The target is a NUDIX hydrolase from a Methanomicrobiales archaeon, possibly just one domain of the protein. Its binding site combines a helical stretch with neighbouring strands and loops, and the binder is a nanobody.

Target sequence: MIPGEVPMIPAARSRPVEYEARNILASGGYHASRFSGLCSPVNVVGFNTRDLLLVQVRRARKPPGSITEINARFRTDLDSLRKIGGPRYCRKELWLYNLQEGWRSFEVFPGGVMELPEPRTGGRWP

Starting nanobody: QVQLVESGGGLVQVGGSLRLSCVVSGSFDSNASYGWYRQAPGKRREMVADIFSSGTAYYAGSVKGRFTISRDNAKKTSYLQMNNVKPEDTGVYYCRLVGSRRYWGQGTQVTVSS

The predicted pose of the binder on its target:
Amino acid sequence: MIPGEVPMIPAARSRPVEYEARNILASGGYHASRFSGLCSPVNVVGFNTRDLLLVQVRRARKPPGSITEINARFRTDLDSLRKIGGPRYCRKELWLYNLQEGWRSFEVFPGGVMELPEPRTGGRWP
Amino acid sequence: QVQLVESGGGLVQVGGSLRLSCVVSGSFDSNASYGWYRQAPGKRREMVADIFSSGTAYYAGSVKGRFTISRDNAKKTSYLQMNNVKPEDTGVYYCRLVGSRRYWGQGTQVTVSS
Repeated sequence: MIPGEVPMIPAARSRPVEYEARNILASGGYHASRFSGLCSPVNVVGFNTRDLLLVQVRRARKPPGSITEINARFRTDLDSLRKIGGPRYCRKELWLYNLQEGWRSFEVFPGGVMELPEPRTGGRWP
Repeated sequence: QVQLVESGGGLVQVGGSLRLSCVVSGSFDSNASYGWYRQAPGKRREMVADIFSSGTAYYAGSVKGRFTISRDNAKKTSYLQMNNVKPEDTGVYYCRLVGSRRYWGQGTQVTVSS
């Protein structure tokens, strides 16, 4: 087992992926900004006329296997994100980057997470 | 509508080199990131390399030091330079674009022969 198979990557190594997550939201029409703070459960905030997104960004060395594993591995971080209050249009998301799958993103609910859909391969995507 | 067209695949001998290209047709967002992924028969698609809008690049361990991803925003193109190829590099290589939406190309076959 490689040291660092523990789910968390140190914050300094996750900073480039936080910037990229911010850029991805901006390309999607969000006014997006990165938070640079210790202890903050939110790394990127994005908003538009319909949504306020609170995004937790993590870099993992190994892909998560299941939704149950995600909830267990990131329990403390997810619970901190869940505790942030907001209006009904506030959505909480977890974006995971790993060197085998790239980006995966999830909507965060009080009782779990749900993976956000991604378009299929080109040419075969309706 | 955005489409990705990969090219540059083909047959290459072990130890050889090959350069793949991915051209974006349609609207282009310079904040988008490119990725190259590959799939061998009977295996799951795996990441090979990503290049972020910042120019920061990440590589799968199996290709690090041998492959180089790059991008040219003026040409709306990403390149994957494959050096010192091995038989295990054989597969279909897909370009992925992540921006306002996520797109995949149709793939280009790379076959490494002895």

Residues are numbered sequentially along each chain, not by an antibody scheme. All structures and binding outcomes here are computed, not measured.

At the start, the binder's CDR1 and CDR3 meet the target helix around E20 to S27, and CDR3 also reaches target E118. CDR2 spans the helix and target Y97, while framework residue M47 lies against target L99 and Q100. Each step alters the binder and is compared with the working design, the best one so far.

Step 1 is F52→L in CDR2, where the phenylalanine rests against target V17, E20 and Y97. Applied to this binder, the change is predicted to be highly detrimental to binding. No reliable binding arrangement emerges. Leucine is hydrophobic too, but probably lacks the broad, flat face needed to span helix and strand.

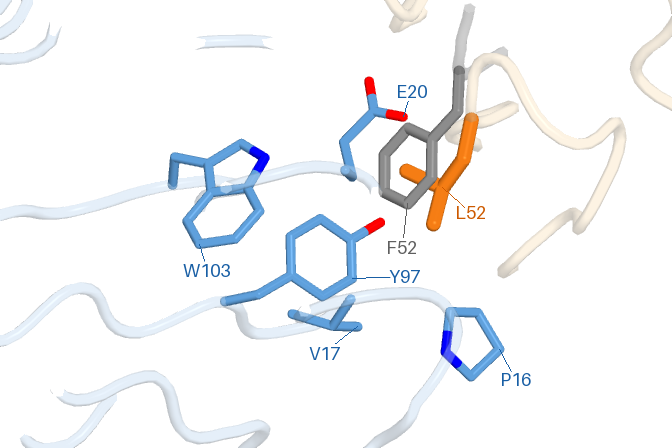
F52→L beside target P16, V17, E20, Y97 and W103, with the old side chain gray, the new one orange and target residues blue. The close-ups each come from a single predicted structure, whose polar contacts are dashed; a bond that most other predictions lack is treated as absent in the text.

Step 2 is R96→H in CDR3, replacing an arginine that forms a salt bridge with target E118. Relative to the working design, the variant is predicted to bind about the same, and it is not adopted. Histidine makes no lasting target contact, which suggests that this bridge contributes little.

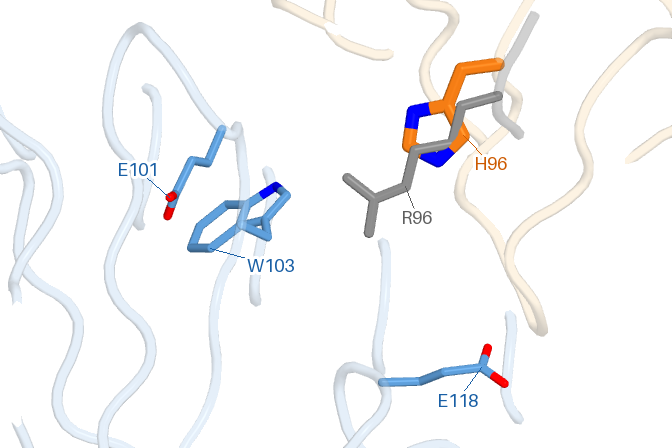
R96→H with target E101, W103 and E118.

Step 3 is S100→Y in CDR3, where the serine's backbone hydrogen-bonds to target S27. Once the change is made, the modelled interaction is greatly strengthened, and this becomes the working design. Tyrosine keeps the backbone bond and lies against target L25, G28, Y30 and R120. Covering this surface at the helix end probably outweighs losing the bond from binder S33 to target E20 and the contact of binder V98 with target I24.

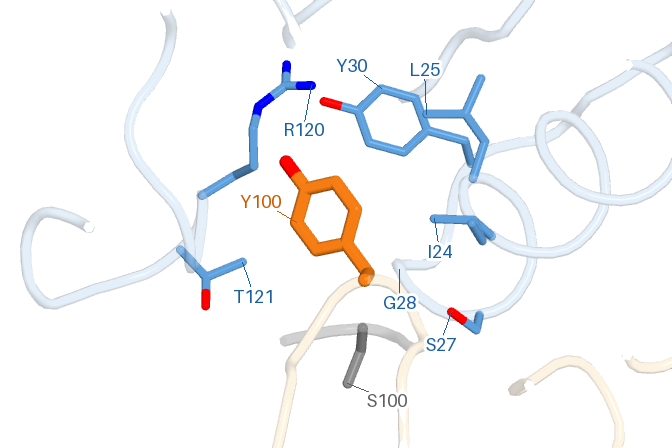
S100→Y among target I24, L25, S27, G28, Y30 and R120.

Step 4 is N31→L/A32→S/T56→I. In CDR1, N31 touches target N23 and A32 grazes target E20, while T56 in CDR2 meets target P16. This binder is predicted to bind more strongly than the working design, and all three changes are carried forward. The partners stay the same. Leucine and isoleucine may bury more nonpolar surface against them, but no single change can be credited.

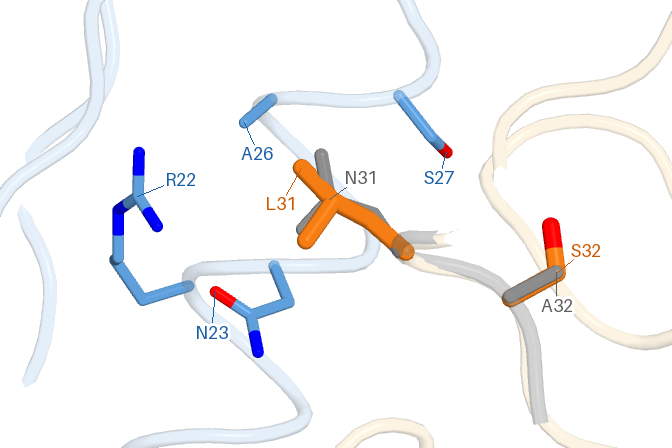
N31→L/A32→S near target R22, N23, A26 and S27.

Step 5 is R96→Q/G99→V/R102→Y, all in CDR3. Both arginines form salt bridges with target E118, R102 also sits near the like charge of target R120, and G99 brushes target I24 and S27. The variant is a far worse predicted binder and is set aside. The model cannot place it with confidence. Removing both positive charges may cost more than removing one, or valine may crowd the helix where glycine fitted.

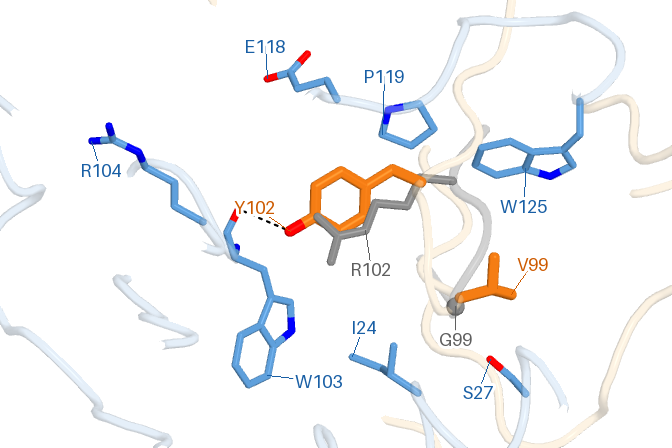
R102→Y/G99→V with target I24, S27, W103, E118 and P119.

Step 6 is L31→P, at the leucine touching target N23. Predicted binding is essentially unaffected, and leucine stays. Proline reaches N23 too, so a compact nonpolar ring seems sufficient for that contact.

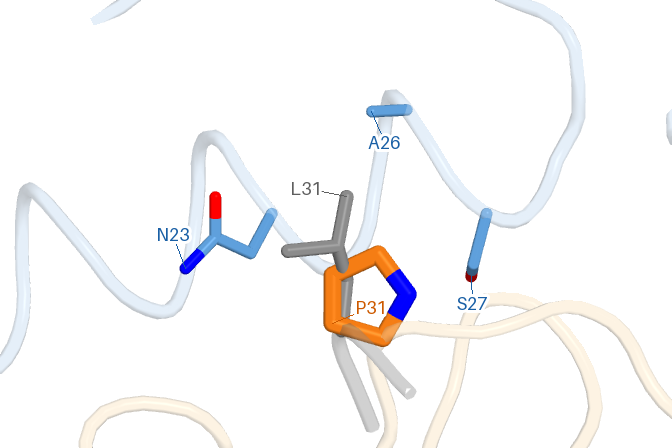
L31→P beside target N23, A26 and S27.

Step 7 is D50→V/R102→M. D50 in CDR2 touches and hydrogen-bonds to target Y97, and R102 pairs with target E118. Together the changes are predicted to harm binding and are dropped. Valine scarcely reaches Y97, and methionine lies against target G123 instead of E118. Binder Y37 and M47 also lose hydrogen bonds to the backbone of target E101 and Q100, and binder Y58 leaves Y97. The loss of this polar network is a plausible cause, though either change could be responsible.

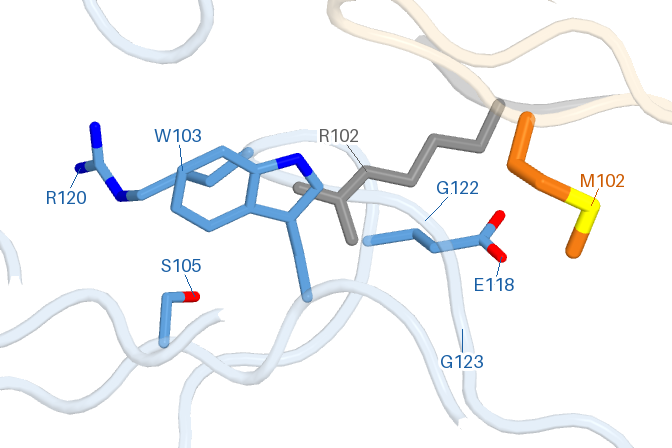
R102→M with target S105, E118, R120 and G123.

Step 8 is D29→S/Y34→V in CDR1. D29 touches target S27, while Y34 has no persistent target contact. The variant is expected to bind better and becomes the working design. Serine still meets S27 and valine stays out of contact, but the nanobody shifts. Binder L31 gains target S27, binder S33 regains its bond to target E20, and binder Y37 settles against target E101. Binder R102 loses its salt bridge, along with its closeness to target R120. The benefit probably comes from this reseating, which cannot be assigned to either change alone.

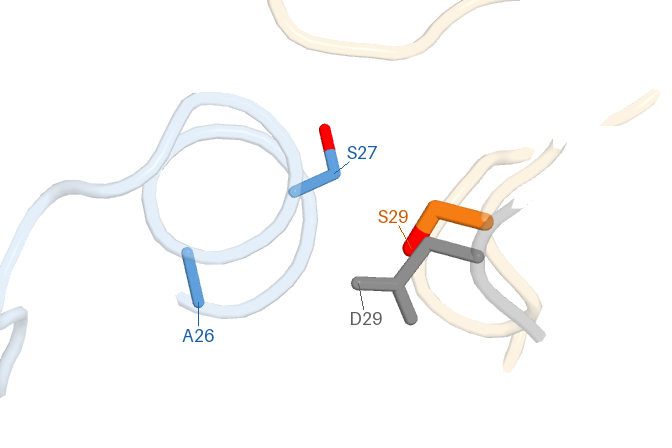
D29→S next to target A26 and S27.

Step 9 is L31→T, where the leucine now covers target N23, A26 and S27. With this change the modelled interaction is undermined, so leucine remains. Threonine hydrogen-bonds to the helix backbone and binder R102 recovers its salt bridge, but the A26 contact goes, as does that of binder Y103 with target P119. Nonpolar coverage may be worth more here than added hydrogen bonds, which must compete with water.

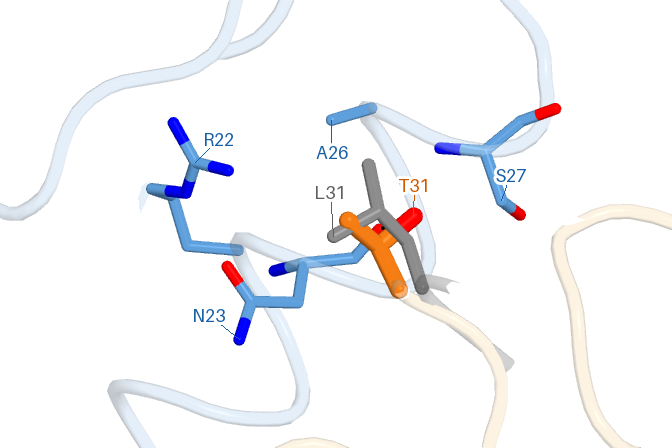
L31→T beside target R22, N23, A26 and S27.

Step 10 is Y58→D/R101→A. Y58 in CDR2 lies against target R59, Y97 and L99, while R101 in CDR3 has no stable partner. This binder is predicted to bind much more weakly and is discarded. Aspartate forms a salt bridge with R59 and keeps L99 but loses Y97, and alanine only skims target T121. Binder S29 also leaves target S27, and binder Y100 loses a bond to target R91. An exposed charge pair probably cannot replace the aromatic ring, although the alanine may share the blame.

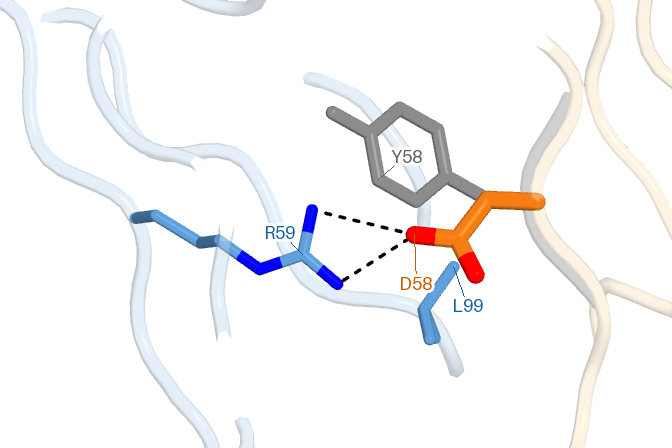
Y58→D with target R59 and L99, the old binder laid onto the new pose.

Step 11 is F52→R, at a ring now surrounded by target P16, V17, E20, Y97 and W103. The variant is a far worse predicted binder, and phenylalanine stays. No dependable complex is found. Although E20 offers an opposite charge, the pocket is largely nonpolar, and the results with arginine and leucine both suggest that it needs an aromatic ring.

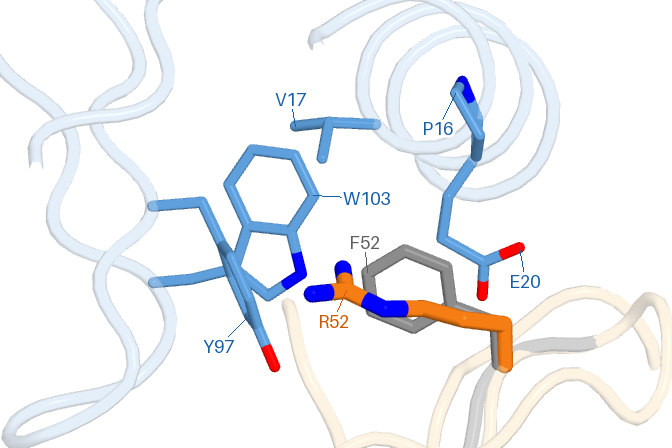
F52→R among target P16, V17, E20, Y97 and W103, the variant laid onto the earlier design's pose.

Step 12 is S32→E/F52→W/Y100→L. S32 grazes target E20 and S27, and F52 fills its pocket. Y100 covers target L25, G28 and Y30 and hydrogen-bonds to target I24, S27 and R91. Predicted binding suffers badly, and the set is dropped. Tryptophan keeps the pocket contacts, but leucine retains only G28 and Y30, and glutamate finds no partner. CDR1 also loses contacts with target A26 and S27. Thinner coverage of the helix end, or repulsion between the new glutamate and target E20, could explain the decline.

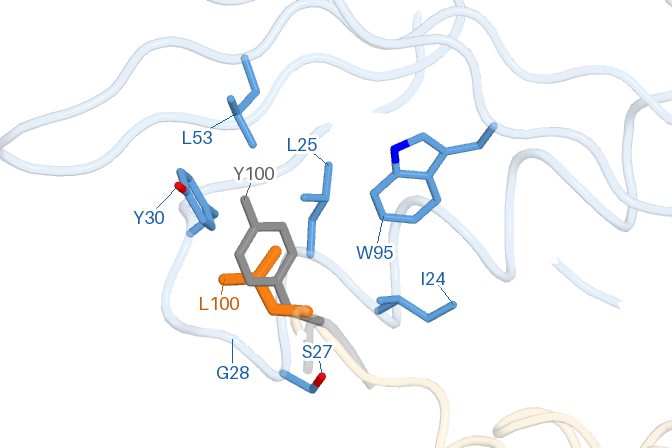
Y100→L with target I24, L25, S27, G28 and Y30.

Step 13 is L31→P/F52→Y/V98→R. L31 lies along the target helix, F52 occupies the pocket, and V98 in CDR3 touches target W103. The combination is predicted to be severely detrimental and is not kept. Its placement is too uncertain to read contacts from. A hydroxyl or a charge may be unwelcome near W103, and proline, tolerated earlier, may not suit the shifted pose.

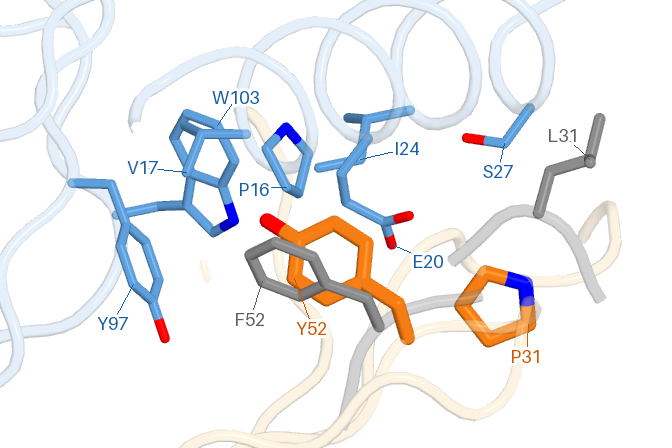
F52→Y/L31→P with target V17, E20, S27, Y97 and W103, the variant laid onto the earlier design's pose.

Step 14 is L31→I/D50→G/Y58→D. L31 touches target N23, A26 and S27, while D50 and Y58 both engage target Y97. Relative to the working design, the variant is expected to bind far worse, so it is set aside. The pose moves, isoleucine and glycine make no lasting contact, and binder Y37 leaves target E101. Aspartate again pairs with target R59. Abandoning Y97 from both positions while loosening the hold on the helix is a likely explanation.

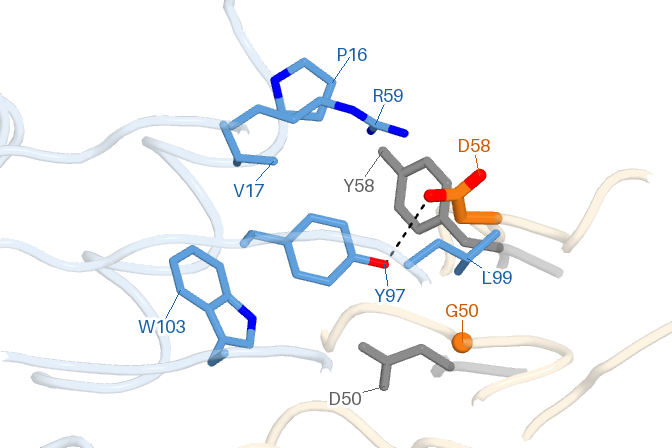
Y58→D/D50→G near target R59, Y97, L99 and W103.

Step 15 is F52→W/Y100→P, altering the pocket ring and the tyrosine at the end of the target helix. The modelled interaction is roughly preserved, and the working design stands. Tryptophan keeps the same partners. Proline gives up the hydrogen bonds but nestles against target I24, L25, G28 and Y30. Binder S33 and V98 also gain I24, while S33 loses its side-chain bond to target E20 and binder I56 leaves target P16. Close packing can apparently stand in for the tyrosine's bonds. Since tryptophan is tolerated here, the loss in step 12 more likely involves E32 or L100.

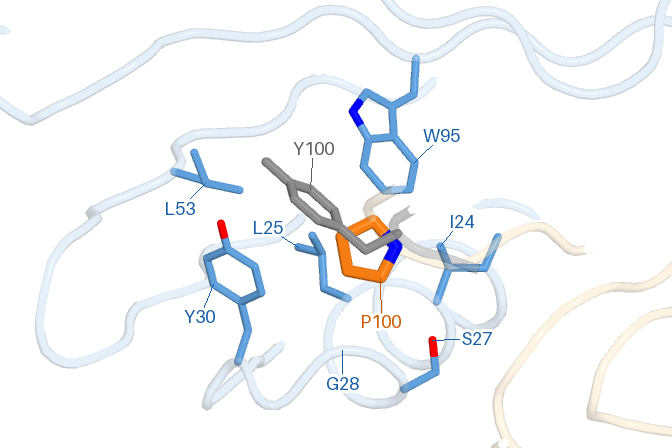
Y100→P among target I24, L25, S27, G28 and Y30.

Step 16 is I56→L, where the isoleucine touches target P16. This binder is predicted to bind about as strongly as the working design, which keeps isoleucine. Leucine meets P16 as well, suggesting that either branching pattern fits. New framework contacts with target R120 and W125 bring no evident gain.

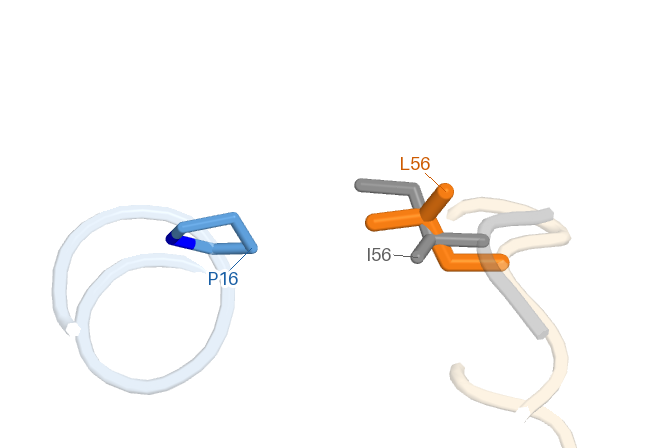
I56→L beside target P16.

Step 17 is S53→N/R101→L/R102→K. S53 in CDR2 hydrogen-bonds to target E20 and N23, R101 has no steady partner, and R102 touches target E118 and bonds to target S105. The variant is a worse predicted binder and is not adopted. Asparagine keeps the N23 bond and the backbone bond to E20, but both it and binder S33 lose side-chain bonds to E20. Lysine loses S105, and leucine remains out of contact. These lost hydrogen bonds may account for the decline, though the changes cannot be separated.

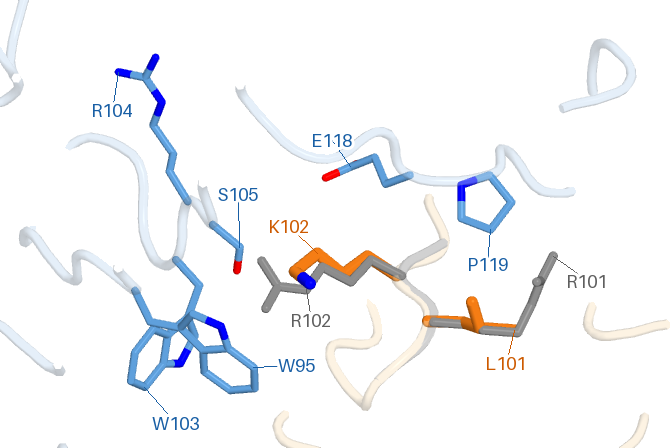
R102→K/R101→L with target W103, R104, S105, E118 and P119.

The best design overall is the one from step 8, carrying D29→S/N31→L/A32→S/Y34→V/T56→I/S100→Y. It is predicted to bind far better than the starting nanobody, with a confidently modelled interface.

Final nanobody: QVQLVESGGGLVQVGGSLRLSCVVSGSFSSLSSVGWYRQAPGKRREMVADIFSSGIAYYAGSVKGRFTISRDNAKKTSYLQMNNVKPEDTGVYYCRLVGYRRYWGQGTQVTVSS

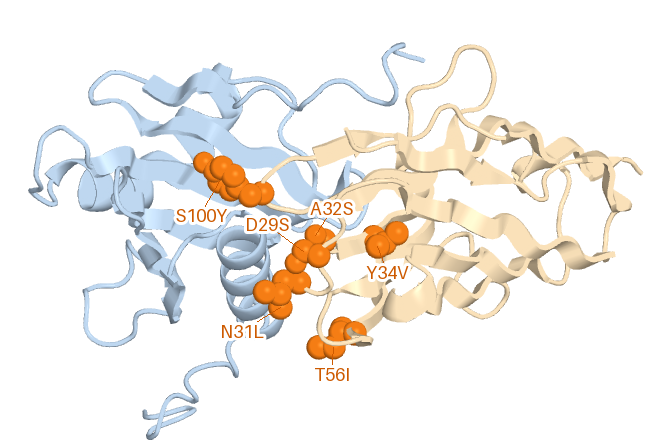
The whole final complex, target pale blue and binder pale orange, with side chains that differ from the start as orange spheres.

For this target, the predictions favor an aromatic ring at binder position 52, in the pocket formed by target P16, V17, E20, Y97 and W103. Phenylalanine serves and tryptophan can be tolerated, but leucine and arginine should be avoided. They also favor covering target L25, G28 and Y30 from binder position 100, where tyrosine gives a large gain and proline holds level alongside W52. Leucine is preferred to threonine at binder position 31, and either isoleucine or leucine suits position 56.

Evidence from combined changes is less certain. It supports the binder's S29/V34 pair, keeping D50 and Y58 against target Y97, and keeping the small hydroxyls of binder S33 and S53 at target E20. Near target E118, losing the arginine at binder position 96 is tolerated, whereas every variant replacing binder R102 fares worse. Above all, the predictions favor well-fitted rings and nonpolar coverage, and discourage trading them for an extra salt bridge or hydrogen bond.